The target was a DUF982 domain-containing protein from Achromobacter. Its site was a mostly helical, largely nonpolar surface, against which a 93-residue minibinder laid its first two helices.

Target sequence: MRSIPHADAIAFRGQLASFEFPSTARDARQAARTWFEAAPDMSPAQYRDQLFIEHCKGKADSPLERRIRRDAFKQAFALAMGHIVVEEARLHALPA

Starting binder: DDDDDDDDLEERFIEAIRDEFLEDIKALRKIIKRLRKNPKDRKNDKFRDRFLDAAFNLVEAIEDEFADDPDDEDLKDEALFLRDELEELRAER

Co-folded model of the target and the binder:
């Protein structure tokens, strides 16, 4: 019934890759927090992509590993940004 | 046997991720509704710009991550509602 190999599903899904690449997810979460706090003159996506390049320096990834790591980085960044913006909006937008 | 276990774990992870995105969207929509009811609560212009950029990034990520998944139509609909509400908030001054 299920035709998709579990290894392929794990390798191509950012959610699962974040579980397998914890340092990548951690760096992505830190990048999201830094963007929000420092407010650089670039979009979150531009910053994310620059920080992914820095994150990958020195890593000997295969093309498949690099794609999975990129997906993990993008997903972890987005999840962190959502959490951060909700938390910060509650602190700034709500009266006492 | 192994395939069944892996499929359950994979499905649970995917559902958890979708639930996290959906929870954030719903929280943001509630916050936006409050901001629109109480315009004086939006006095932090620097925060407003960061909030908008960050919230739009979340919407774009959802659209990219789930673009072709028919099972995520509700999440994509919520993201479209959020996008419209963010556009309206950005236009308000």
């Amino acid at each position: 019934m299920r035709s998709i190999p579990h290894a392929d599903a794990i390798a191509f899904r950012g959610q699962l890759a974040s579980f397998e690449f914890p340092s990548t997810a951690r760096d992505a979460r830190q990048a999201a927090r830094t963007w929000f706090e420092a407010a650089p003159d670039m979009s979150p996506a531009q910053y994310r992509d620059q920080l992914f390049i820095e994150h990958c320096k020195g890593k000997a990834d295969s093309p498949l590993e690099r794609r999975i790591r990129r997906d993990a980085f993008k997903q972890a960044f987005a999840l962190a940004m959502g959490h951060i913006v909700v938390e910060e909006a509650r602190l700034h937008a709500l009266p006492a | 046997d192994d395939d069944d276990d892996d499929d359950d774990l994979e499905e649970r992870f995917i559902e958890a991720i979708r639930d996290e995105f959906l929870e954030d969207i719903k929280a943001l929509r509630k916050i936006i509704k409050r901001l629109r009811k109480n315009p004086k609560d939006r006095k932090n212009d620097k925060f407003r710009d960061r909030f908008l950029d960050a919230a739009f990034n979340l919407v774009e990520a959802i659209e990219d991550e789930f673009a072709d998944d028919p099972d995520d139509e509700d999440l994509k609909d919520e993201a479209l509602f959020l996008r419209d509400e963010l556009e309206e908030l950005r236009a308000e001054r």

All structures, and all verdicts on whether an edit helped, hurt or left binding alone, came from computation rather than measurement. Edited residues below belong to the binder, and the residues they touch belong to the target.

## Mutant 1

D24->E, F51->A and F66->H came first. D24 had touched G82 and V86 and hydrogen-bonded to the H83 backbone, F51 had covered V85 and A89, and F66 had grazed R13 and Q15. The mutant was predicted to bind worse than the starting design. The pose shifted, E24 traded V86 for L79, and A51 lost A89. Removing a ring may have left the nonpolar core underfilled.

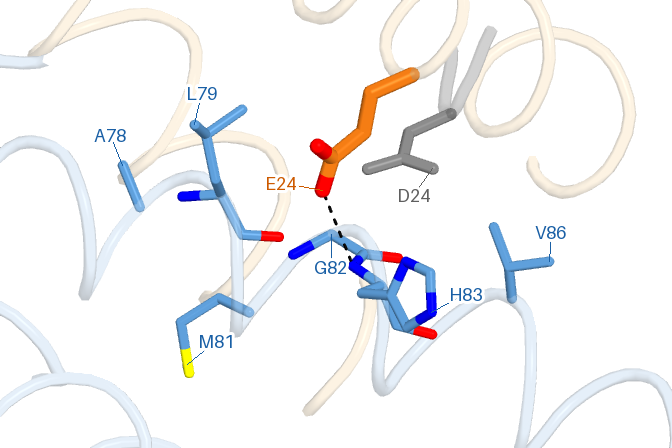
D24->E near target G82, H83 and V86, with the old side chain gray, the new one orange and target residues blue. These views use one predicted model apiece and draw its polar contacts as dashes; the text follows the consensus of the predictions, so the two can differ.

## Mutant 2

L28->F, F51->N and E65->K replaced residues that had met V85 and V86, met V85 and A89, and hydrogen-bonded to Q75, respectively. Predicted binding was far worse, with no reliable placement of the binder. Crowding by F28 or a polar N51 beside V85 could have been responsible.

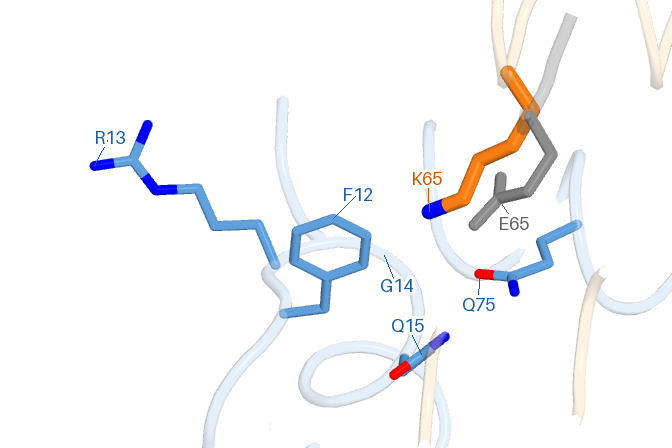
E65->K near target Q15 and Q75.

## Mutant 3

This mutant combined F21->V, A27->S and R50->F. F21 had rested on A78 and L79, A27 on V86, and R50 on F36 and A39, also bonding to the F36 backbone. It was predicted to bind far worse, and its position was uncertain. Phenylalanine could not supply that side-chain hydrogen bond, and valine offered less nonpolar surface.

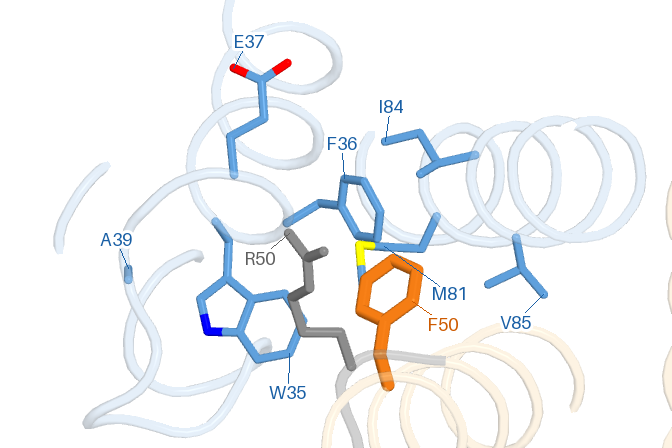
R50->F near target F36 and A39.

## Mutant 4

D7->V came with I31->K and E65->G. D7 had no lasting contact, I31 had lain against V86, A89 and R90, and E65 had bonded to Q75. The prediction was far worse binding, without a dependable pose. Lysine plausibly suited neither the nonpolar patch nor the positive R90.

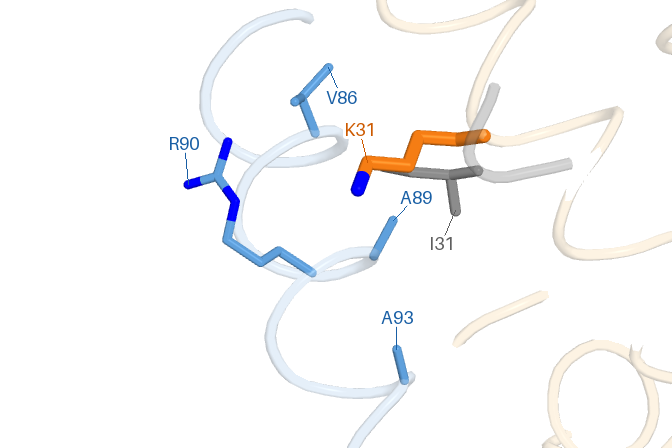
I31->K near target V86, A89 and R90.

## Mutant 5

D6->Y, D53->W and F66->W added large rings. D6 had been free of the target, D53 had met W35 and P44, and F66 had brushed R13 and Q15. The mutant was predicted to bind worse. W53 also reached M42 and S43, but the pose moved, separating binder I31 from V86 and E65 from Q75. The added bulk may have displaced the helices.

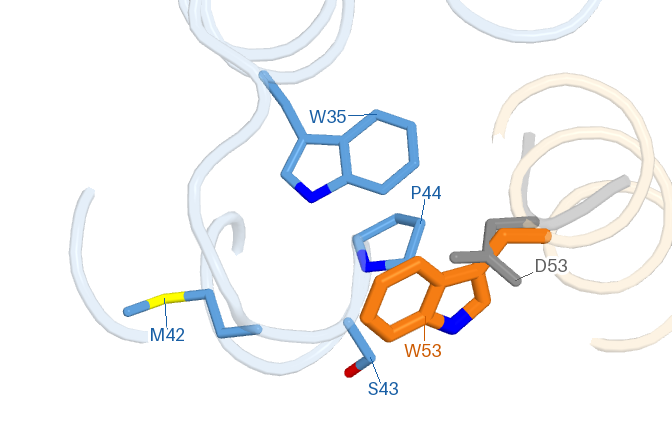
D53->W near target W35, M42, S43 and P44.

## Mutant 6

Next came D7->W, D24->Q and F47->L. D7 had made no steady contact, D24 had met G82, H83 and V86, and F47 had spanned F36, E88, A89 and H92. Binding was predicted to be far worse. Q24 bonded to H83 and the L79 backbone, but L47 retained only F36, suggesting that leucine was too small for the job.

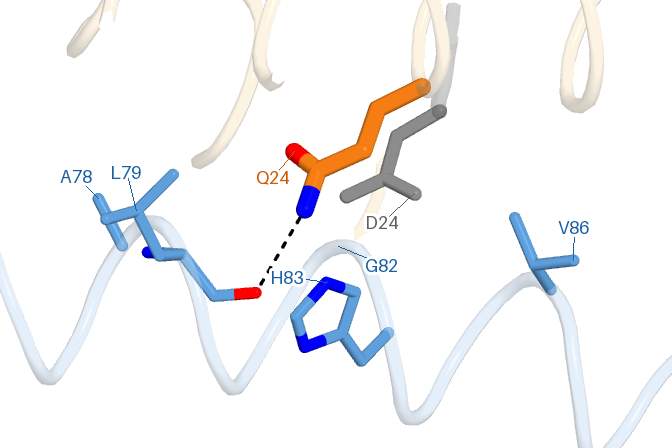
D24->Q near target L79, G82 and H83.

## Mutant 7

R50->K stood alone, at the residue that had touched F36 and A39 and bonded to the F36 backbone. It was predicted to bind better and became the running best. K50 kept the bond and released A39, while binder L35 and F47 gained L94, and K37 gained A96. The shorter side chain may have let the binder settle toward the target's C-terminal tail.

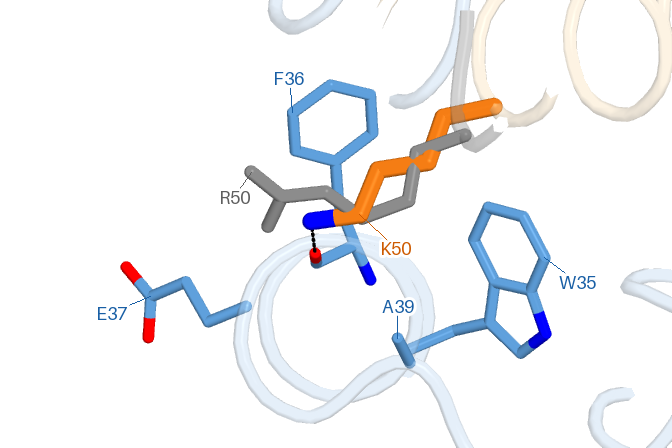
R50->K near target F36 and A39.

## Mutant 8

F13->K, A61->G and E65->F followed. In the running best, F13 touched Q15, L16 and F19, while A61 only skimmed A78 and E65 only skimmed Q75. Predicted binding was better, and all three were carried forward. K13 still met L16 and F19. F65 lay against G14, D71, K74 and Q75, with its backbone bonded to Q15. The ring probably filled unused space, though its contribution was not isolated.

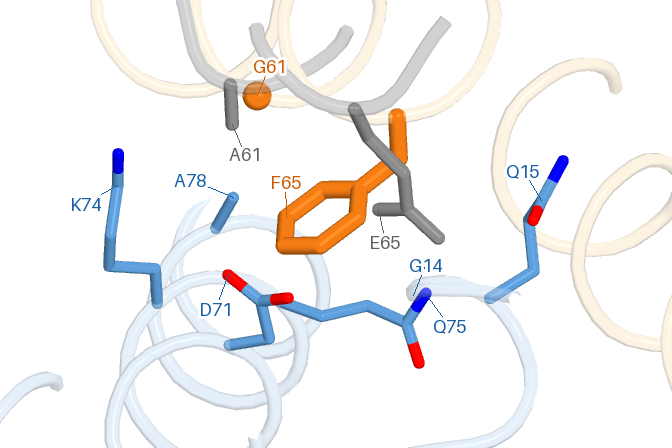
E65->F and A61->G near target Q15, K74, Q75 and A78.

## Mutant 9

This one carried F21->V, D24->S and D64->Y. F21 had covered Q75, A78 and L79, D24 had bonded to H83, and D64 had formed a salt bridge with K74. It was predicted to bind far worse. In a shifted pose, V21 scarcely reached L79, S24 bonded to the G82 backbone instead, and Y64 held no steady contact. Lost packing and lost charge pairing could both have mattered.

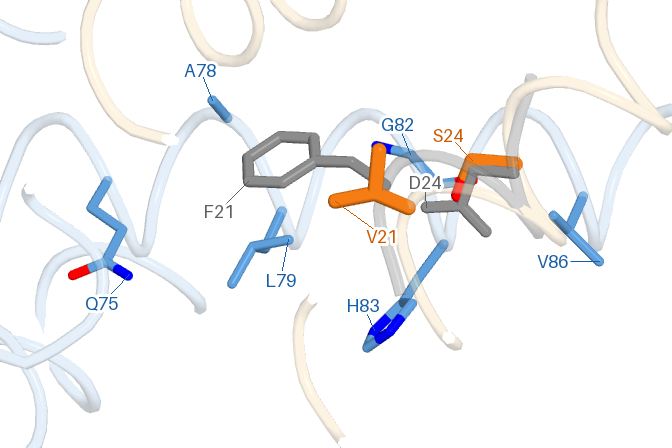
D24->S and F21->V near target L79, G82 and H83.

## Mutant 10

E11->A, D41->N and F47->Y altered a salt bridge to R13, a glancing contact with H92, and a ring against E88, A89 and H92, respectively. Predicted binding was about the same, so the running best stood. A11 and N41 had no steady contacts, and Y47 kept only H92. The salt bridge appeared dispensable.

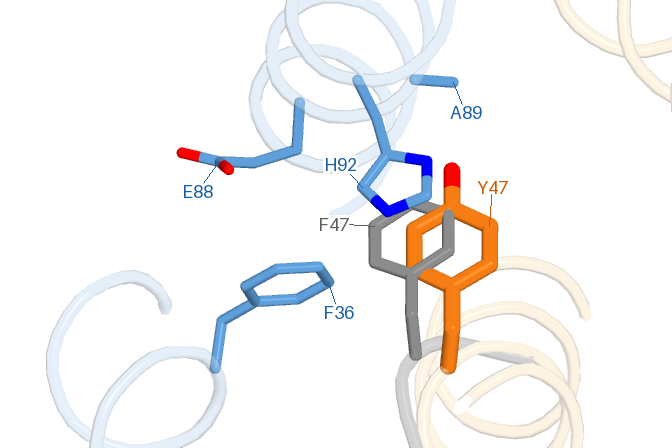
F47->Y near target E88, A89 and H92.

## Mutant 11

L28->Y, I31->A and N57->L were combined. L28 had touched V85 and V86, I31 had touched A89, and N57 had met P44 and F77. The mutant was predicted to bind worse. Y28 added G82 and L57 added A45 and A78, but A31 hardly reached A89, and binder F21 lost Q75 and A78. Extra bulk may have loosened the fit elsewhere.

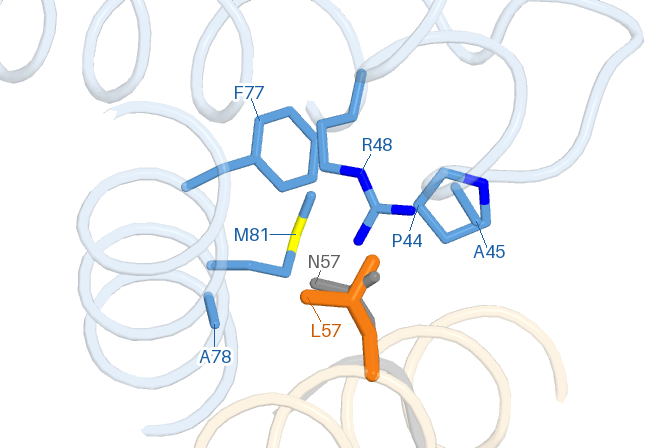
N57->L near target P44, A45, F77 and A78.

## Mutant 12

I14->L changed a residue lying against R13, Q15 and L16. Binding was predicted to be essentially unchanged, and the edit was not kept. L14 touched only Q15, while binder D69 gained a hydrogen bond there. This edge of the site seemed tolerant of rearrangement.

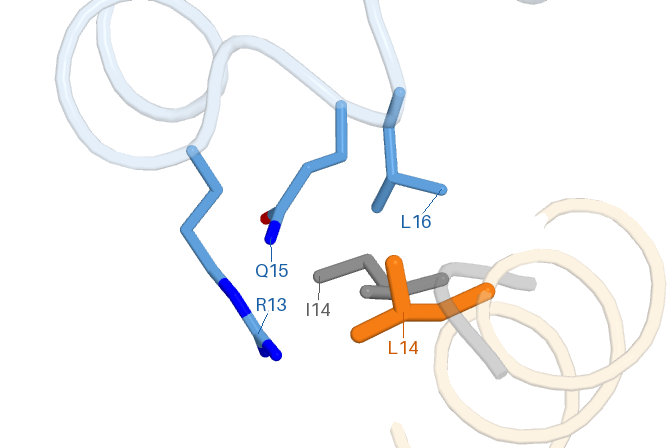
I14->L near target R13, Q15 and L16.

## Mutant 13

The edits were L28->K, L58->F and D69->E. L28 had met V85 and V86, L58 had rested on G82, and D69 had paired with R13. Worse binding was predicted. K28 bonded to the G82 backbone but lost V86, F58 stayed on G82, and E69 switched to Q15. A charge beside the valines may have cost more than the new bond returned.

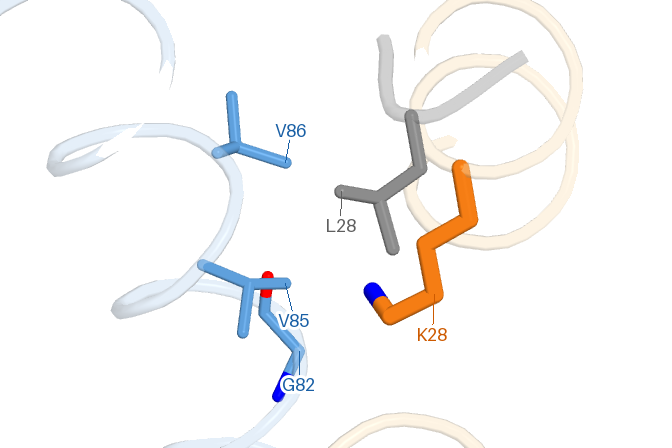
L28->K near target G82, V85 and V86.

## Mutant 14

K50->I, D53->S and A54->L all fell in the second helix. K50 had bonded to the F36 backbone, D53 had met W35 and P44, and A54 had nestled against F36, M81 and V85. The mutant was predicted to bind far worse and could not be placed reliably. Isoleucine lacked a side-chain donor, and leucine probably overfilled the alanine's space.

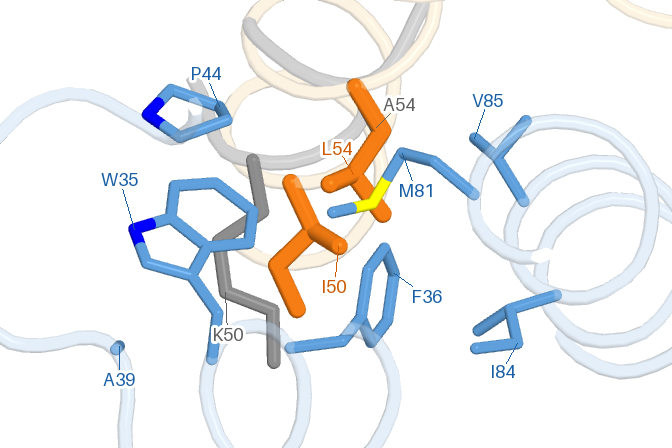
A54->L and K50->I near target F36, M81 and V85, with the mutant laid onto the earlier design's pose.

## Mutant 15

F21->A, F47->M and D69->W replaced the ring on Q75, A78 and L79, the ring on E88, A89 and H92, and a salt bridge to R13. Predicted binding was far worse. The pose shifted, and although W69 found F12 and Q15, neither A21 nor M47 held a steady contact. The two rings had likely served as anchors.

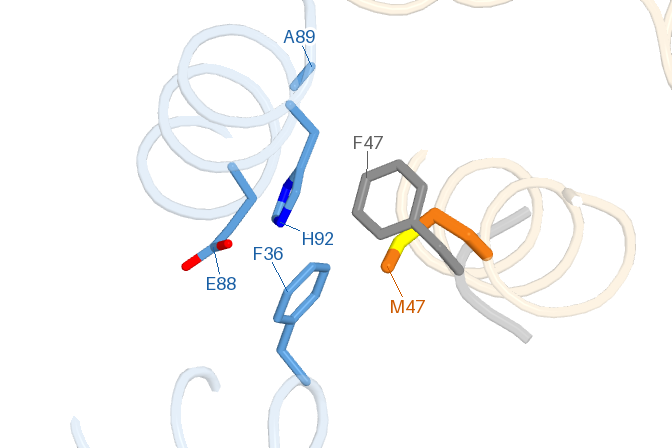
F47->M near target F36, E88, A89 and H92.

## Mutant 16

E10->A came with N38->H and F81->A. Only E10 had a steady target contact, with L16. The mutant was predicted to bind better and became the running best. A10 kept L16, and A81 stayed clear of the target. H38 met P95 and bonded to the A96 backbone, while binder R34 and K37 bonded to the backbones of L94 and A96. Holding the tail may explain the gain, though no edit was tested alone.

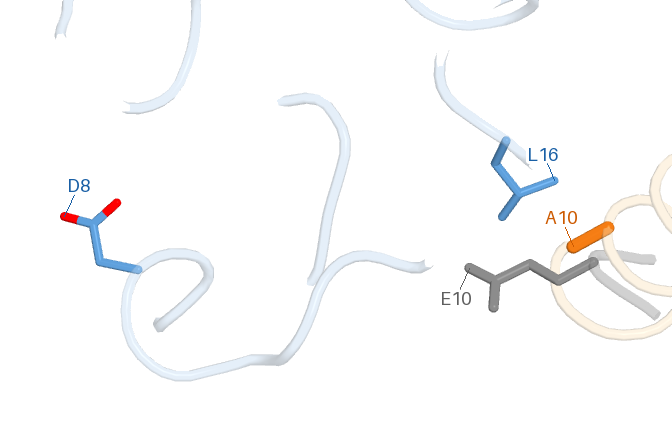
E10->A near target D8 and L16.

## Mutant 17

L52->I changed a residue with no steady target contact. It was predicted to bind worse. I52 made none either, yet binder K37 lost A96 and H38 lost P95. The effect was presumably indirect, perhaps because a beta-branched side chain altered the binder's helix packing.

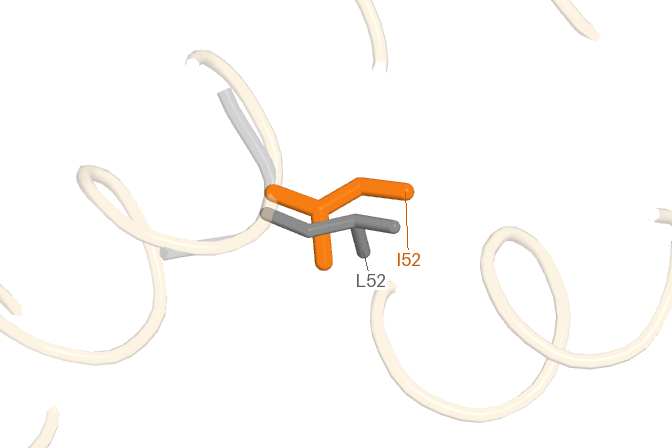
L52->I, with no target residue close enough to be drawn.

## Mutant 18

E20->Q, L28->N and K43->R were made together. E20 had touched L79 and bonded to H83, L28 had met V85, and K43 had no lasting contact. The prediction was worse binding. R43 bonded to H92 through its backbone, but Q20 lost the H83 bond and N28 only grazed G82 and V85. Either loss could have contributed.

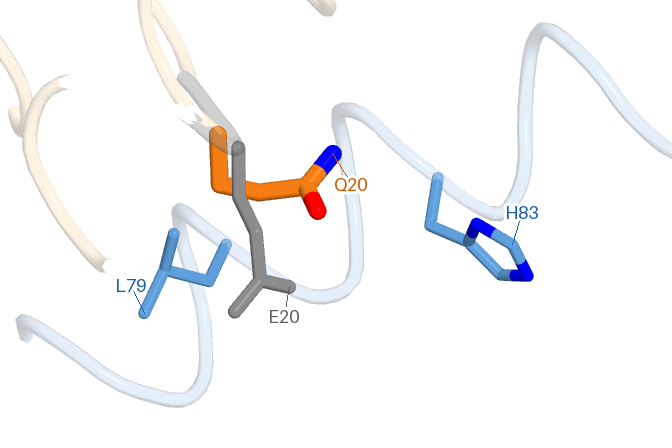
E20->Q near target L79 and H83.

## What the target wanted

Mutant 16 was the overall best, predicted to bind far better than the start, with a confidently modelled interface. It carried E10->A, F13->K, N38->H, R50->K, A61->G, E65->F and F81->A.

Final binder: DDDDDDDDLAERKIEAIRDEFLEDIKALRKIIKRLRKHPKDRKNDKFRDKFLDAAFNLVEGIEDFFADDPDDEDLKDEALALRDELEELRAER

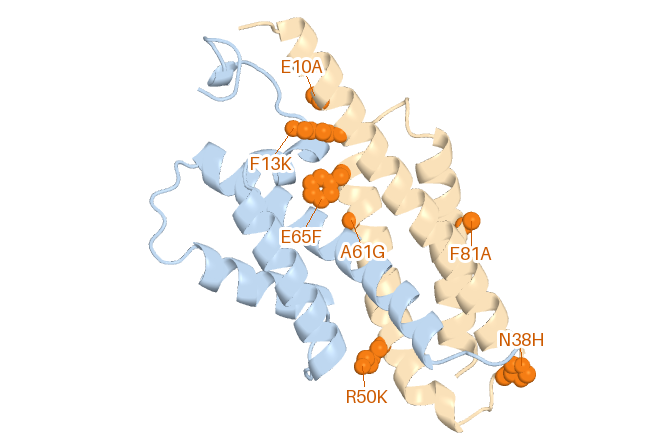
The final complex, with the target pale blue, the binder pale orange and side chains that differ from the start as orange spheres.

The predictions favored a nonpolar core, with binder F21 on target L79, binder L28, I31 and F51 along target V85, V86 and A89, an aromatic ring at binder 47, and a small A54 against target F36 and M81. Around it, they favored binder K50 bonding to the target's F36 backbone, acidic E20 and D24 beside target H83, and F65 near target Q15 and Q75. Binder R34, K37 and H38 supplied hydrogen bonds to the backbone of the target's tail.

They disfavored mutants that shrank binder 21 or 51, put polar groups at 28 or 31, enlarged 53 or 54, or removed the donor at 50, although these edits always came in groups. Isoleucine at binder 52 was unfavorable on its own, despite having no steady contact with the target.